The most distinctive residue of this site is a glutamate, one of two neighboring acids on a helix of the target, and the starting binder already holds it with an arginine. The target is a DUF302 domain-containing protein from Mucilaginibacter, and the binder is an 83-residue minibinder.

Target sequence: METIITIKHRALTIDADFKQFNKKMVSLLGAIGKEDFDLIKSHPEIAQSHLRSLGGFEDLILFGVQEHGALLRLDGQNKNAIQYILGNPLIALQMTRHDVRAALYAPLRILVYETATGQITIEYDLPSTLFGQFGNPEILEIGLLLDQKLEKLVNESVNRSVR
Starting design: GRREEFEELREEIIRLFLASFRRRADLLAYFFVGKDSDGDFDIDDLDDDDRETFLEVERRQLESFREHMEEFEEREEEELRRQ

Structure prediction before any mutation:
Amino acid sequence: METIITIKHRALTIDADFKQFNKKMVSLLGAIGKEDFDLIKSHPEIAQSHLRSLGGFEDLILFGVQEHGALLRLDGQNKNAIQYILGNPLIALQMTRHDVRAALYAPLRILVYETATGQITIEYDLPSTLFGQFGNPEILEIGLLLDQKLEKLVNESVNRSVR
Amino acid sequence: GRREEFEELREEIIRLFLASFRRRADLLAYFFVGKDSDGDFDIDDLDDDDRETFLEVERRQLESFREHMEEFEEREEEELRRQ
């Protein structure tokens, strides 16, 4: 069965240096790896407190990055682009405990790329519209909180990277 | 016993912290110096802004770990006292 969903997409183009923006963005985020997730099974009694300790700015954690710019260079294109995969597993739990379908959109994704004019563009889908599709007000409330967290993260990264 | 269980958990928390600390340091080095660094860079070779950022991340990680261990030790002390 296929359905149509409507989402809000946000794109910001700013006069900022690509390298400086990404340095700041990464410095704000926590870090998480496989061994942290393995703790959920091996020592569940400390898993939540441990995961809570990993949060960075706004409790956000970097799960990984995809350097699309590096892939583009294989095709002879000299474009800088990086996709951030970020979120918080305990915030995700607060949504998935009500409706497991929320897991499709957790963690969140932010694309940052350099424009032809040397500016950067930051793009992402608004969490509230992704998570709002399930008709659950508790999940929507968390999606709205995530909208604010992403906006704060981007603003903080911009404030230190603007020329 | 219960004391041995807490010691195993403490060792695991420390091991996980060291792994997380190294992982974030490697990630920062990659963004600040490039993938050729492999963690062999000297922090004193970073410009002042980059060095301050690197040190701030380390300070926050150490502070978070200290708080986590304090919470763990308080729980350990309380549970052992109830035996």
């Amino acid at each position: 069965m296929e359905t149509i969903i409507t989402i809000k997409h946000r794109a910001l183009t700013i006069d900022a240096d690509f390298k400086q923006f990404n340095k700041k963005m990464v410095s704000l985020l926590g870090a998480i790896g496989k061994e942290d997730f393995d703790l959920i099974k091996s020592h569940p009694e400390i898993a939540q407190s441990h995961l809570r300790s990993l949060g960075g700015f706004e409790d956000l954690i970097l799960f990984g990055v995809q350097e699309h710019g590096a892939l583009l260079r294989l095709d002879g294109q000299n474009k800088n682009a990086i996709q951030y995969i970020l979120g918080n597993p305990l915030i995700a739990l607060q949504m998935t405990r009500h409706d497991v379908r929320a897991a499709l959109y957790a963690p969140l994704r932010i694309l940052v790329y350099e424009t032809a004019t040397g500016q950067i563009t930051i793009e992402y889908d608004l969490p509230s519209t992704l998570f709002g599709q399930f008709g659950n007000p508790e999940i929507l409330e968390i999606g709205l909180l995530l909208d604010q967290k992403l906006e704060k993260l981007v603003n903080e990264s911009v404030n230190r990277s603007v020329r | 016993g219960r004391r041995e269980e807490f010691e195993e958990l403490r060792e695991e928390i420390i091991r996980l912290f060291l792994a997380s600390f190294r992982r974030r340091a490697d990630l920062l080095a990659y963004f600040f110096v490039g993938k050729d660094s492999d963690g062999d860079f000297d922090i004193d070779d970073l410009d002042d802004d980059d060095r301050e950022t690197f040190l701030e991340v380390e300070r926050r990680q150490l502070e978070s770990f200290r708080e986590h261990m304090e919470e763990f030790e308080e729980r350990e002390e309380e549970e052992l006292r109830r035996q």

The glutamate is the target's E35, next to D36, and the binder's R23 forms salt bridges with both. Around them, the binder's first helix lies over a greasy patch that includes the target's V26, L62 and I82, while its second helix runs past S49, H50 and S53. Structures and outcomes alike are computed, not measured: each change is judged by how favorable a prediction model finds the interface. Whether any of these designs binds is unknown.

Each variant below is built on the current lead, the best design so far, and compared with it.

## F32M

When F32M is modeled, the complex with the target is predicted to be more stable, and M32 enters the lead. Position 32 lies in the loop after the binder's first helix, where F32 rests against the target's K23. M32 keeps that contact, and its backbone gains a hydrogen bond to K19. A plausible reason is that methionine's slim, flexible chain still covers the lysine without needing the room of an aromatic ring.

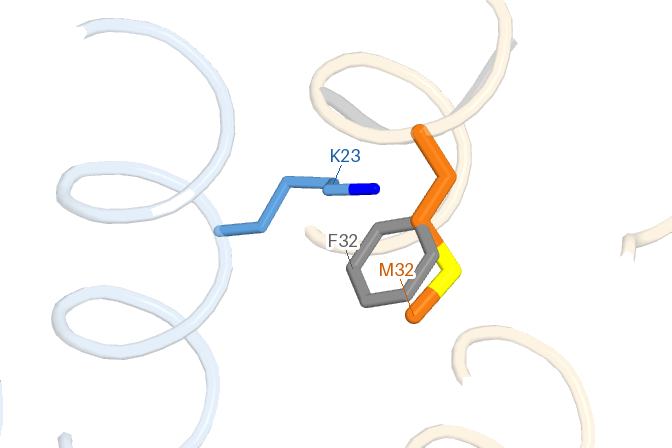
F32M beside the target's K23, with the old side chain in gray, the new one in orange and the target's residue in blue. Throughout, dashed lines are the polar contacts of just the one model drawn; the discussion ignores those that don't recur across predictions.

## A19Y + R23E + F31V + F72Q

Should A19Y, R23E, F31V and F72Q be made together, recognition of the target is predicted to deteriorate sharply; the lead stands. In the lead, R23 pairs with E35 and D36, F31 fills a pocket formed by N22, K23, V26 and I82, F72 touches I46, and A19 only grazes E35. The model finds no reliable placement for the variant, so there are no new contacts to interpret. R23E does set a negative charge where two acids wait, which probably hurts, but the four substitutions cannot be separated.

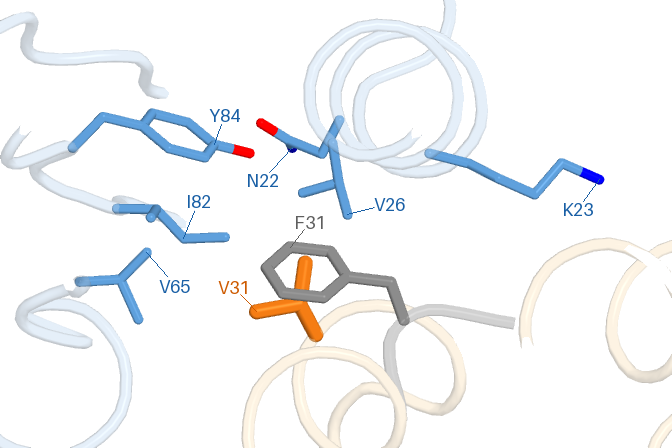
F31V, with the target's N22, K23, V26, V65, I82 and Y84.

## S20N

Under S20N, predicted affinity for the target goes up, and N20 joins M32 in the lead. S20, on the first helix, makes only slight contact with the target's A31 and L54. The side chain of N20 hydrogen-bonds to the backbone of A31. The gain comes despite losses elsewhere, including the salt bridge from R23 to D36, though the one to E35 remains. Asparagine's longer polar side chain probably reaches a partner that serine's does not.

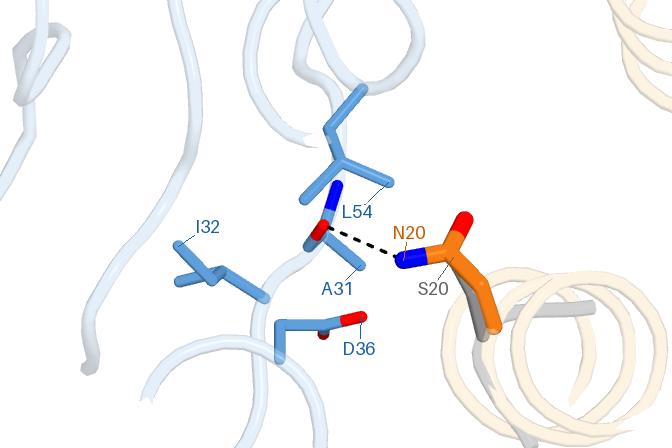
S20N, with the target's A31, I32, D36 and L54.

## I13M + L28H + F31K + H68N

Predicted binding by the I13M + L28H + F31K + H68N variant falls far behind that of the current lead, which is kept. M13 still touches I46, and H28 still touches S27. N68 hydrogen-bonds to the backbone of S49 but leaves S53. The largest change is at 31, where lysine gives up N22, K23 and I82 for a salt bridge with E67, and the whole pose shifts. Putting a charge in place of an aromatic ring in a largely greasy pocket is a likely cost, though no single substitution is isolated here.

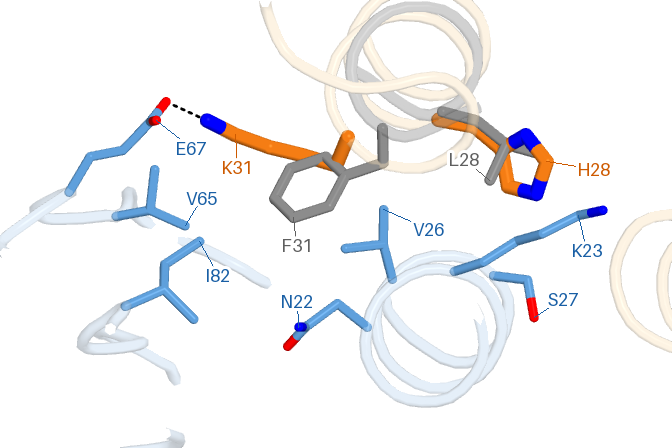
F31K and L28H, with the target's N22, K23, V26, S27, V65, E67 and I82.

## F17H

In short, F17H leaves predicted binding about where it was, and the lead is unchanged. F17, on the first helix, has no steady contact with the target. H17 forms a hydrogen bond with S53, and H68 gains one with S49. Why these additions bring no predicted benefit is not clear from the contacts; a new hydrogen bond is not automatically a gain.

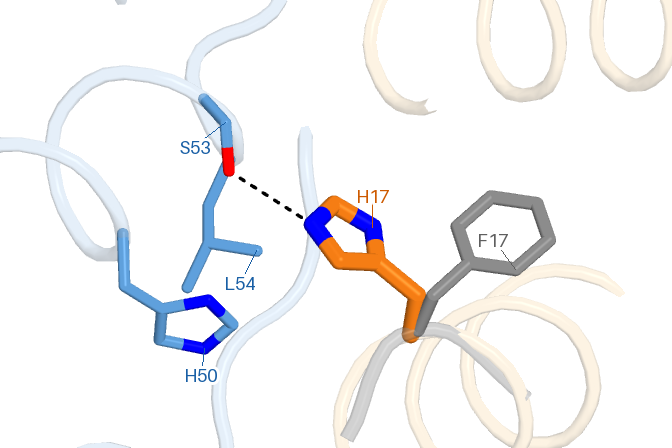
F17H, with the target's H50, S53 and L54.

## H68L

When H68L is modeled, the complex is predicted to be strongly destabilized, and H68 stays. On the second helix, H68 lies against the target's S49 and S53. L68 touches S49 and H50 instead, and E71 picks up a hydrogen bond to S49. Contact is therefore kept but its character changes: leucine cannot offer polar interactions to a polar surface, which may be the cost. The contacts alone do not account for so large a drop.

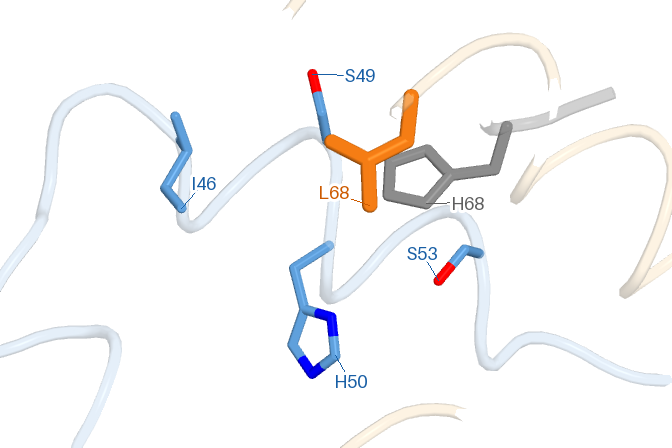
H68L, with the target's I46, S49, H50 and S53.

## L16T + R23K + R24K + F31L

Should L16T, R23K, R24K and F31L be made together, recognition of the target is predicted to deteriorate; the lead is retained. T16 keeps its neighbors E35, L39 and H50 and adds D36. K24, like R24, hydrogen-bonds to the target's backbone. K23, however, trades the salt bridge with E35 for hydrogen bonds to the backbone of I32 and F63, and L31 loses V26 and I82. The smaller, non-aromatic side chain at 31 may fill its pocket less well, but the set does not show which change matters most.

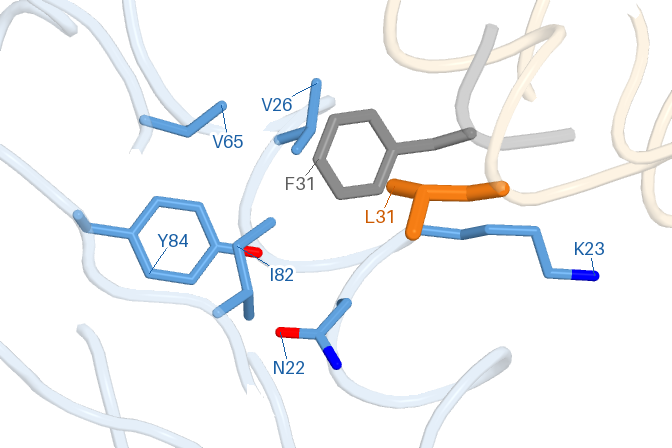
F31L, with the target's N22, K23, V26, V65, I82 and Y84.

## R23F

Under R23F, predicted affinity goes down, and the lead keeps its arginine. R23 pairs with E35 and lies along A31, I32 and G33. F23 touches A31 and L62 but leaves E35 without its salt bridge. N20 now bonds to D36 and L27 gains greasy contacts, yet these do not make up the difference. The simplest inference is that a neutral ring cannot answer the negative charge here.

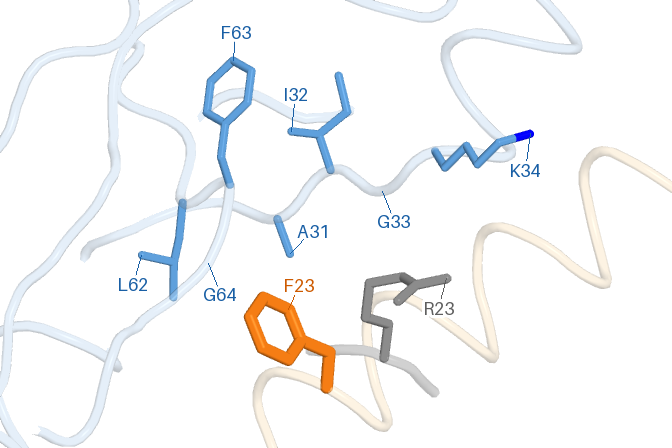
R23F, with the target's A31, I32, G33, K34, L62, F63 and G64.

## L9F + R24M + L27F + D50F

Predicted binding by the L9F + R24M + L27F + D50F variant trails the current lead by a wide margin, so none of the four is adopted. In the lead, L9 covers H43 and I46, R24 hydrogen-bonds to the backbone of S27 and L29, L27 makes light contact with V26, A31 and L62, and D50 pairs with K23. The variant has no trustworthy pose, so its own contacts cannot be read. Methionine cannot replace the hydrogen bonds of R24, which may contribute, but the blame cannot be assigned.

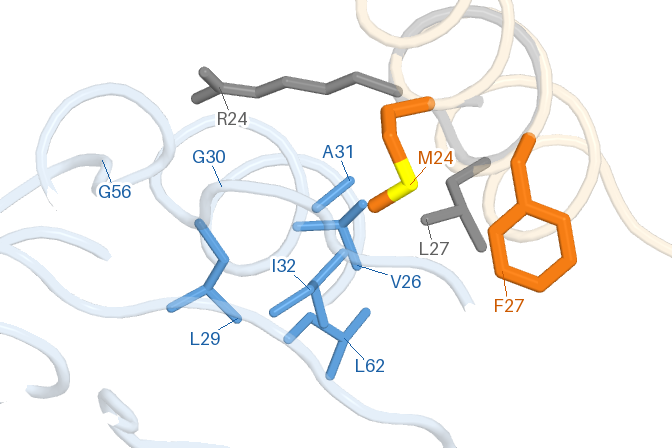
R24M and L27F, with the variant laid onto the earlier design's pose, near the target's V26, L29, G30, A31, I32, G56 and L62.

## L9S + E12D + Y30L + R75H

In short, L9S + E12D + Y30L + R75H gives much poorer predicted binding, and the lead stays as it was. S9 keeps only faint contact where L9 had covered H43 and I46. D12 gains a hydrogen bond to H43. L30 loses the hydrogen bond that Y30 made to E67, and H75 touches nothing steadily, though R75 had merely sat near the like-charged R52. Serine is small and polar, so lost greasy cover at 9 is one likely factor among four changes.

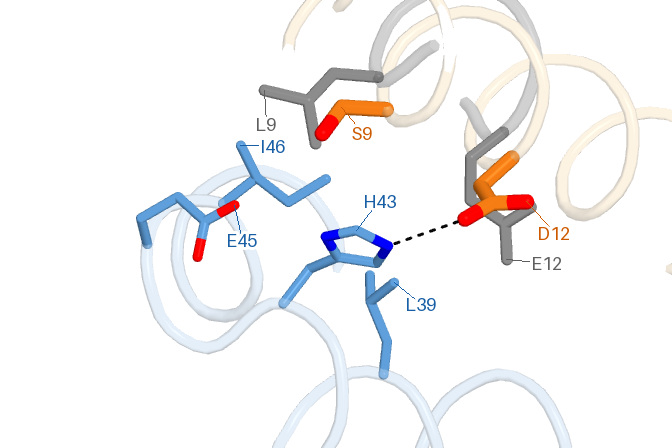
L9S and E12D, with the target's L39, H43, E45 and I46.

## I13V

When I13V is modeled, the complex is predicted to be essentially unaffected, and I13 remains in the lead. I13 rests on the target's I46, and V13 touches it more lightly. The two side chains are both greasy and differ little in size, which probably explains the tolerance.

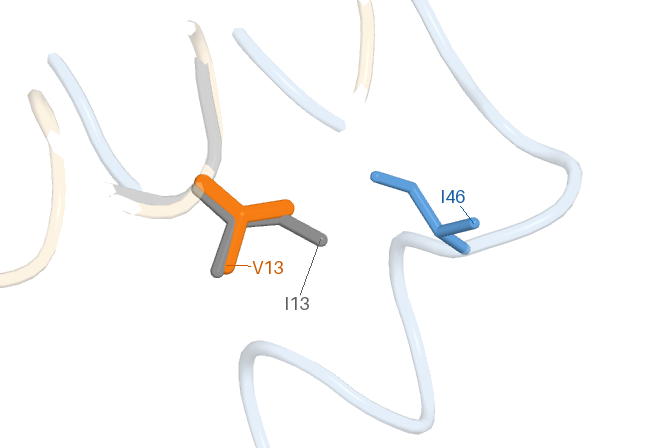
I13V, with the target's I46.

## N20Q + L28M + F31E + M32V

Should N20Q, L28M, F31E and M32V be made together, recognition of the target is predicted to worsen; the lead is unchanged. Q20 touches A31 and L54 but loses the hydrogen bond to the backbone of A31. M28 gains K23 and V26. V32 moves to F18 and E67, while E31 leaves its pocket and only brushes K19. The pose shifts as well. An acid is a poor match for the greasy V26 and I82, a probable but unisolated cause.

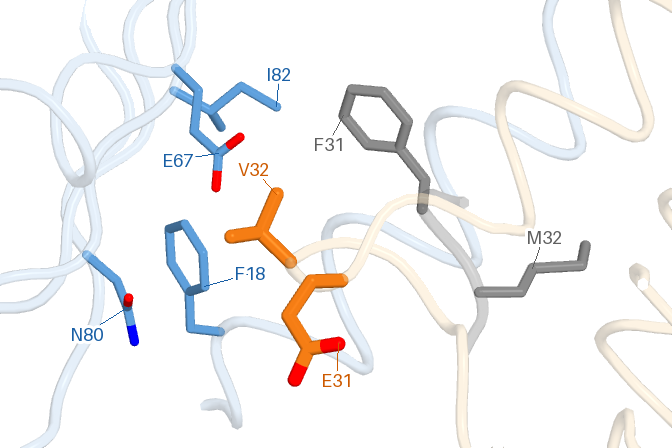
F31E and M32V, with the old binder laid onto the new pose, near the target's F18, E67, N80 and I82.

## L16R + L27Y + Y30L + D50L

Under L16R + L27Y + Y30L + D50L, predicted affinity goes up, and all four substitutions enter the lead. R16 still lies against E35 and H50, though it leaves L39. Y27 turns a light touch into firm contact with V26, L62 and V65. L30 gives up the hydrogen bond to E67, and L50 exchanges a salt bridge with K23 for contact with both K23 and K24. The larger aromatic side chain at 27 may help cover the greasy patch, but the gain belongs to the set.

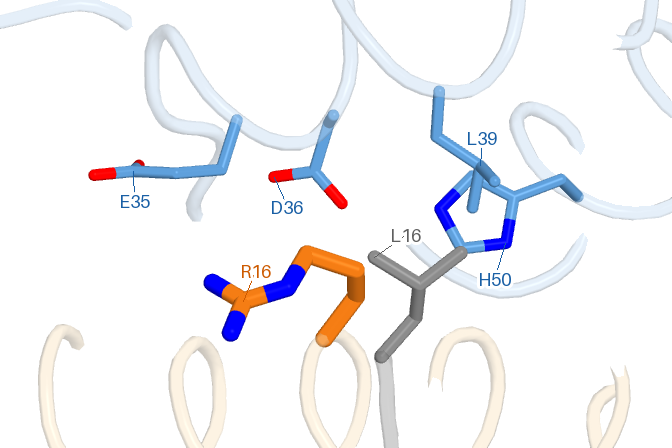
L16R, with the target's E35, D36, L39 and H50.

## L50D

Predicted binding by the L50D variant trails that of the current lead, so L50 stays. This substitution restores the original aspartate at 50 while leaving the other three changes in place. D50 regains its salt bridge with K23 but loses K24, and the neighboring D49 loses its own salt bridge with K24. Leucine probably does better by lying along the greasy stretches of both lysine side chains. In this background, then, D50L is predicted to help.

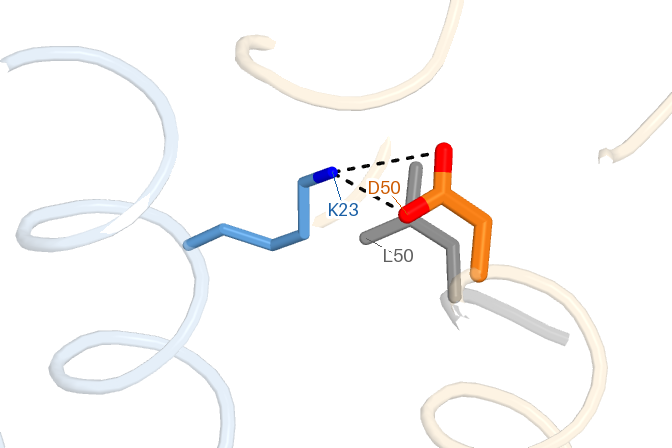
L50D, with the old binder laid onto the new pose, near the target's K23.

## R24I

In short, R24I gives far poorer predicted binding, and R24 is kept. R24 hydrogen-bonds to the backbone of S27 and L29 and lies against G30. I24 touches only A31, the pose shifts, and R16 loses H50. Isoleucine has no polar group to replace those hydrogen bonds, the likeliest reason for the loss.

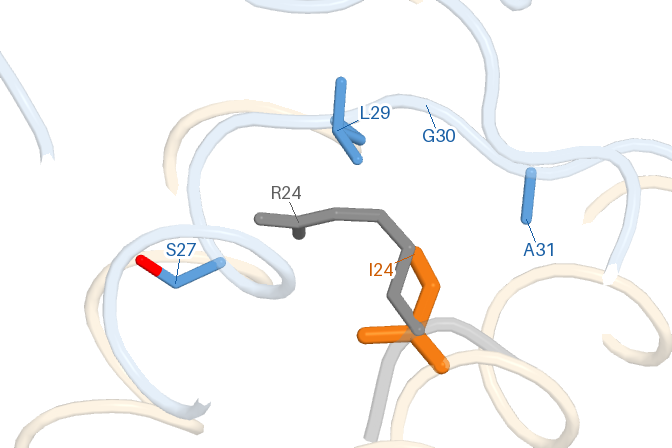
R24I, with the target's S27, L29, G30 and A31.

## The final design

The overall best is the lead that came out of L16R + L27Y + Y30L + D50L. It carries those four substitutions together with F32M and S20N, and is predicted to bind far better than the starting design.

Final design: GRREEFEELREEIIRRFLANFRRRADYLALFMVGKDSDGDFDIDDLDDDLRETFLEVERRQLESFREHMEEFEEREEEELRRQ

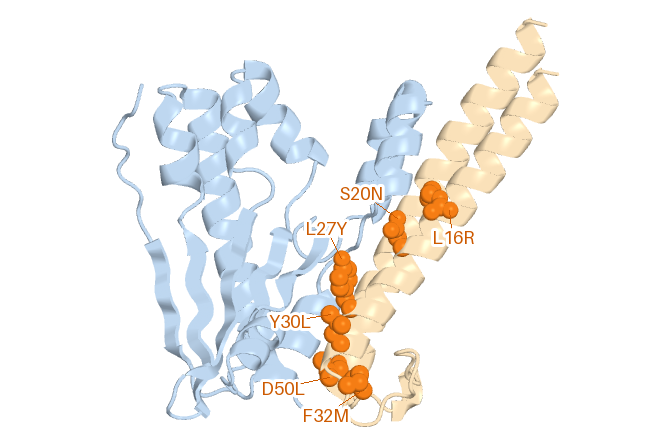
The whole final complex, with the target in pale blue, the binder in pale orange and the side chains that differ from the start as orange spheres.

## What this target wants from a binder

The predictions favor arginine at two neighboring binder positions. R23 answers the acid E35, and replacing it with phenylalanine alone is costly. R24 reaches the backbone of S27 and L29, and replacing it with isoleucine alone is costlier still. Lysine at both positions appeared only within a losing set, so its own effect is unsettled.

Between them and the strands, the site favors greasy bulk. F31 fills the pocket of N22, K23, V26 and I82; valine, leucine, lysine and glutamate there all appeared in losing sets, which suggests keeping phenylalanine without proving it. Y27 covers V26, L62 and V65 in the best design, but its share of that gain is unknown, as are those of R16 and L30.

Near the target's lysines, M32 is favored over phenylalanine, and L50 over aspartate in the final background. An available salt bridge is thus not always the better choice. At 20, asparagine is favored over serine, with a hydrogen bond to A31 or D36 depending on the model.

Along the second helix, the predictions favor keeping H68 beside S49, H50 and S53, and avoiding leucine there. At the far end, L9 covers H43, and losing sets that changed it hint that it should stay. Positions 13 and 17 look forgiving, at least toward valine and histidine respectively.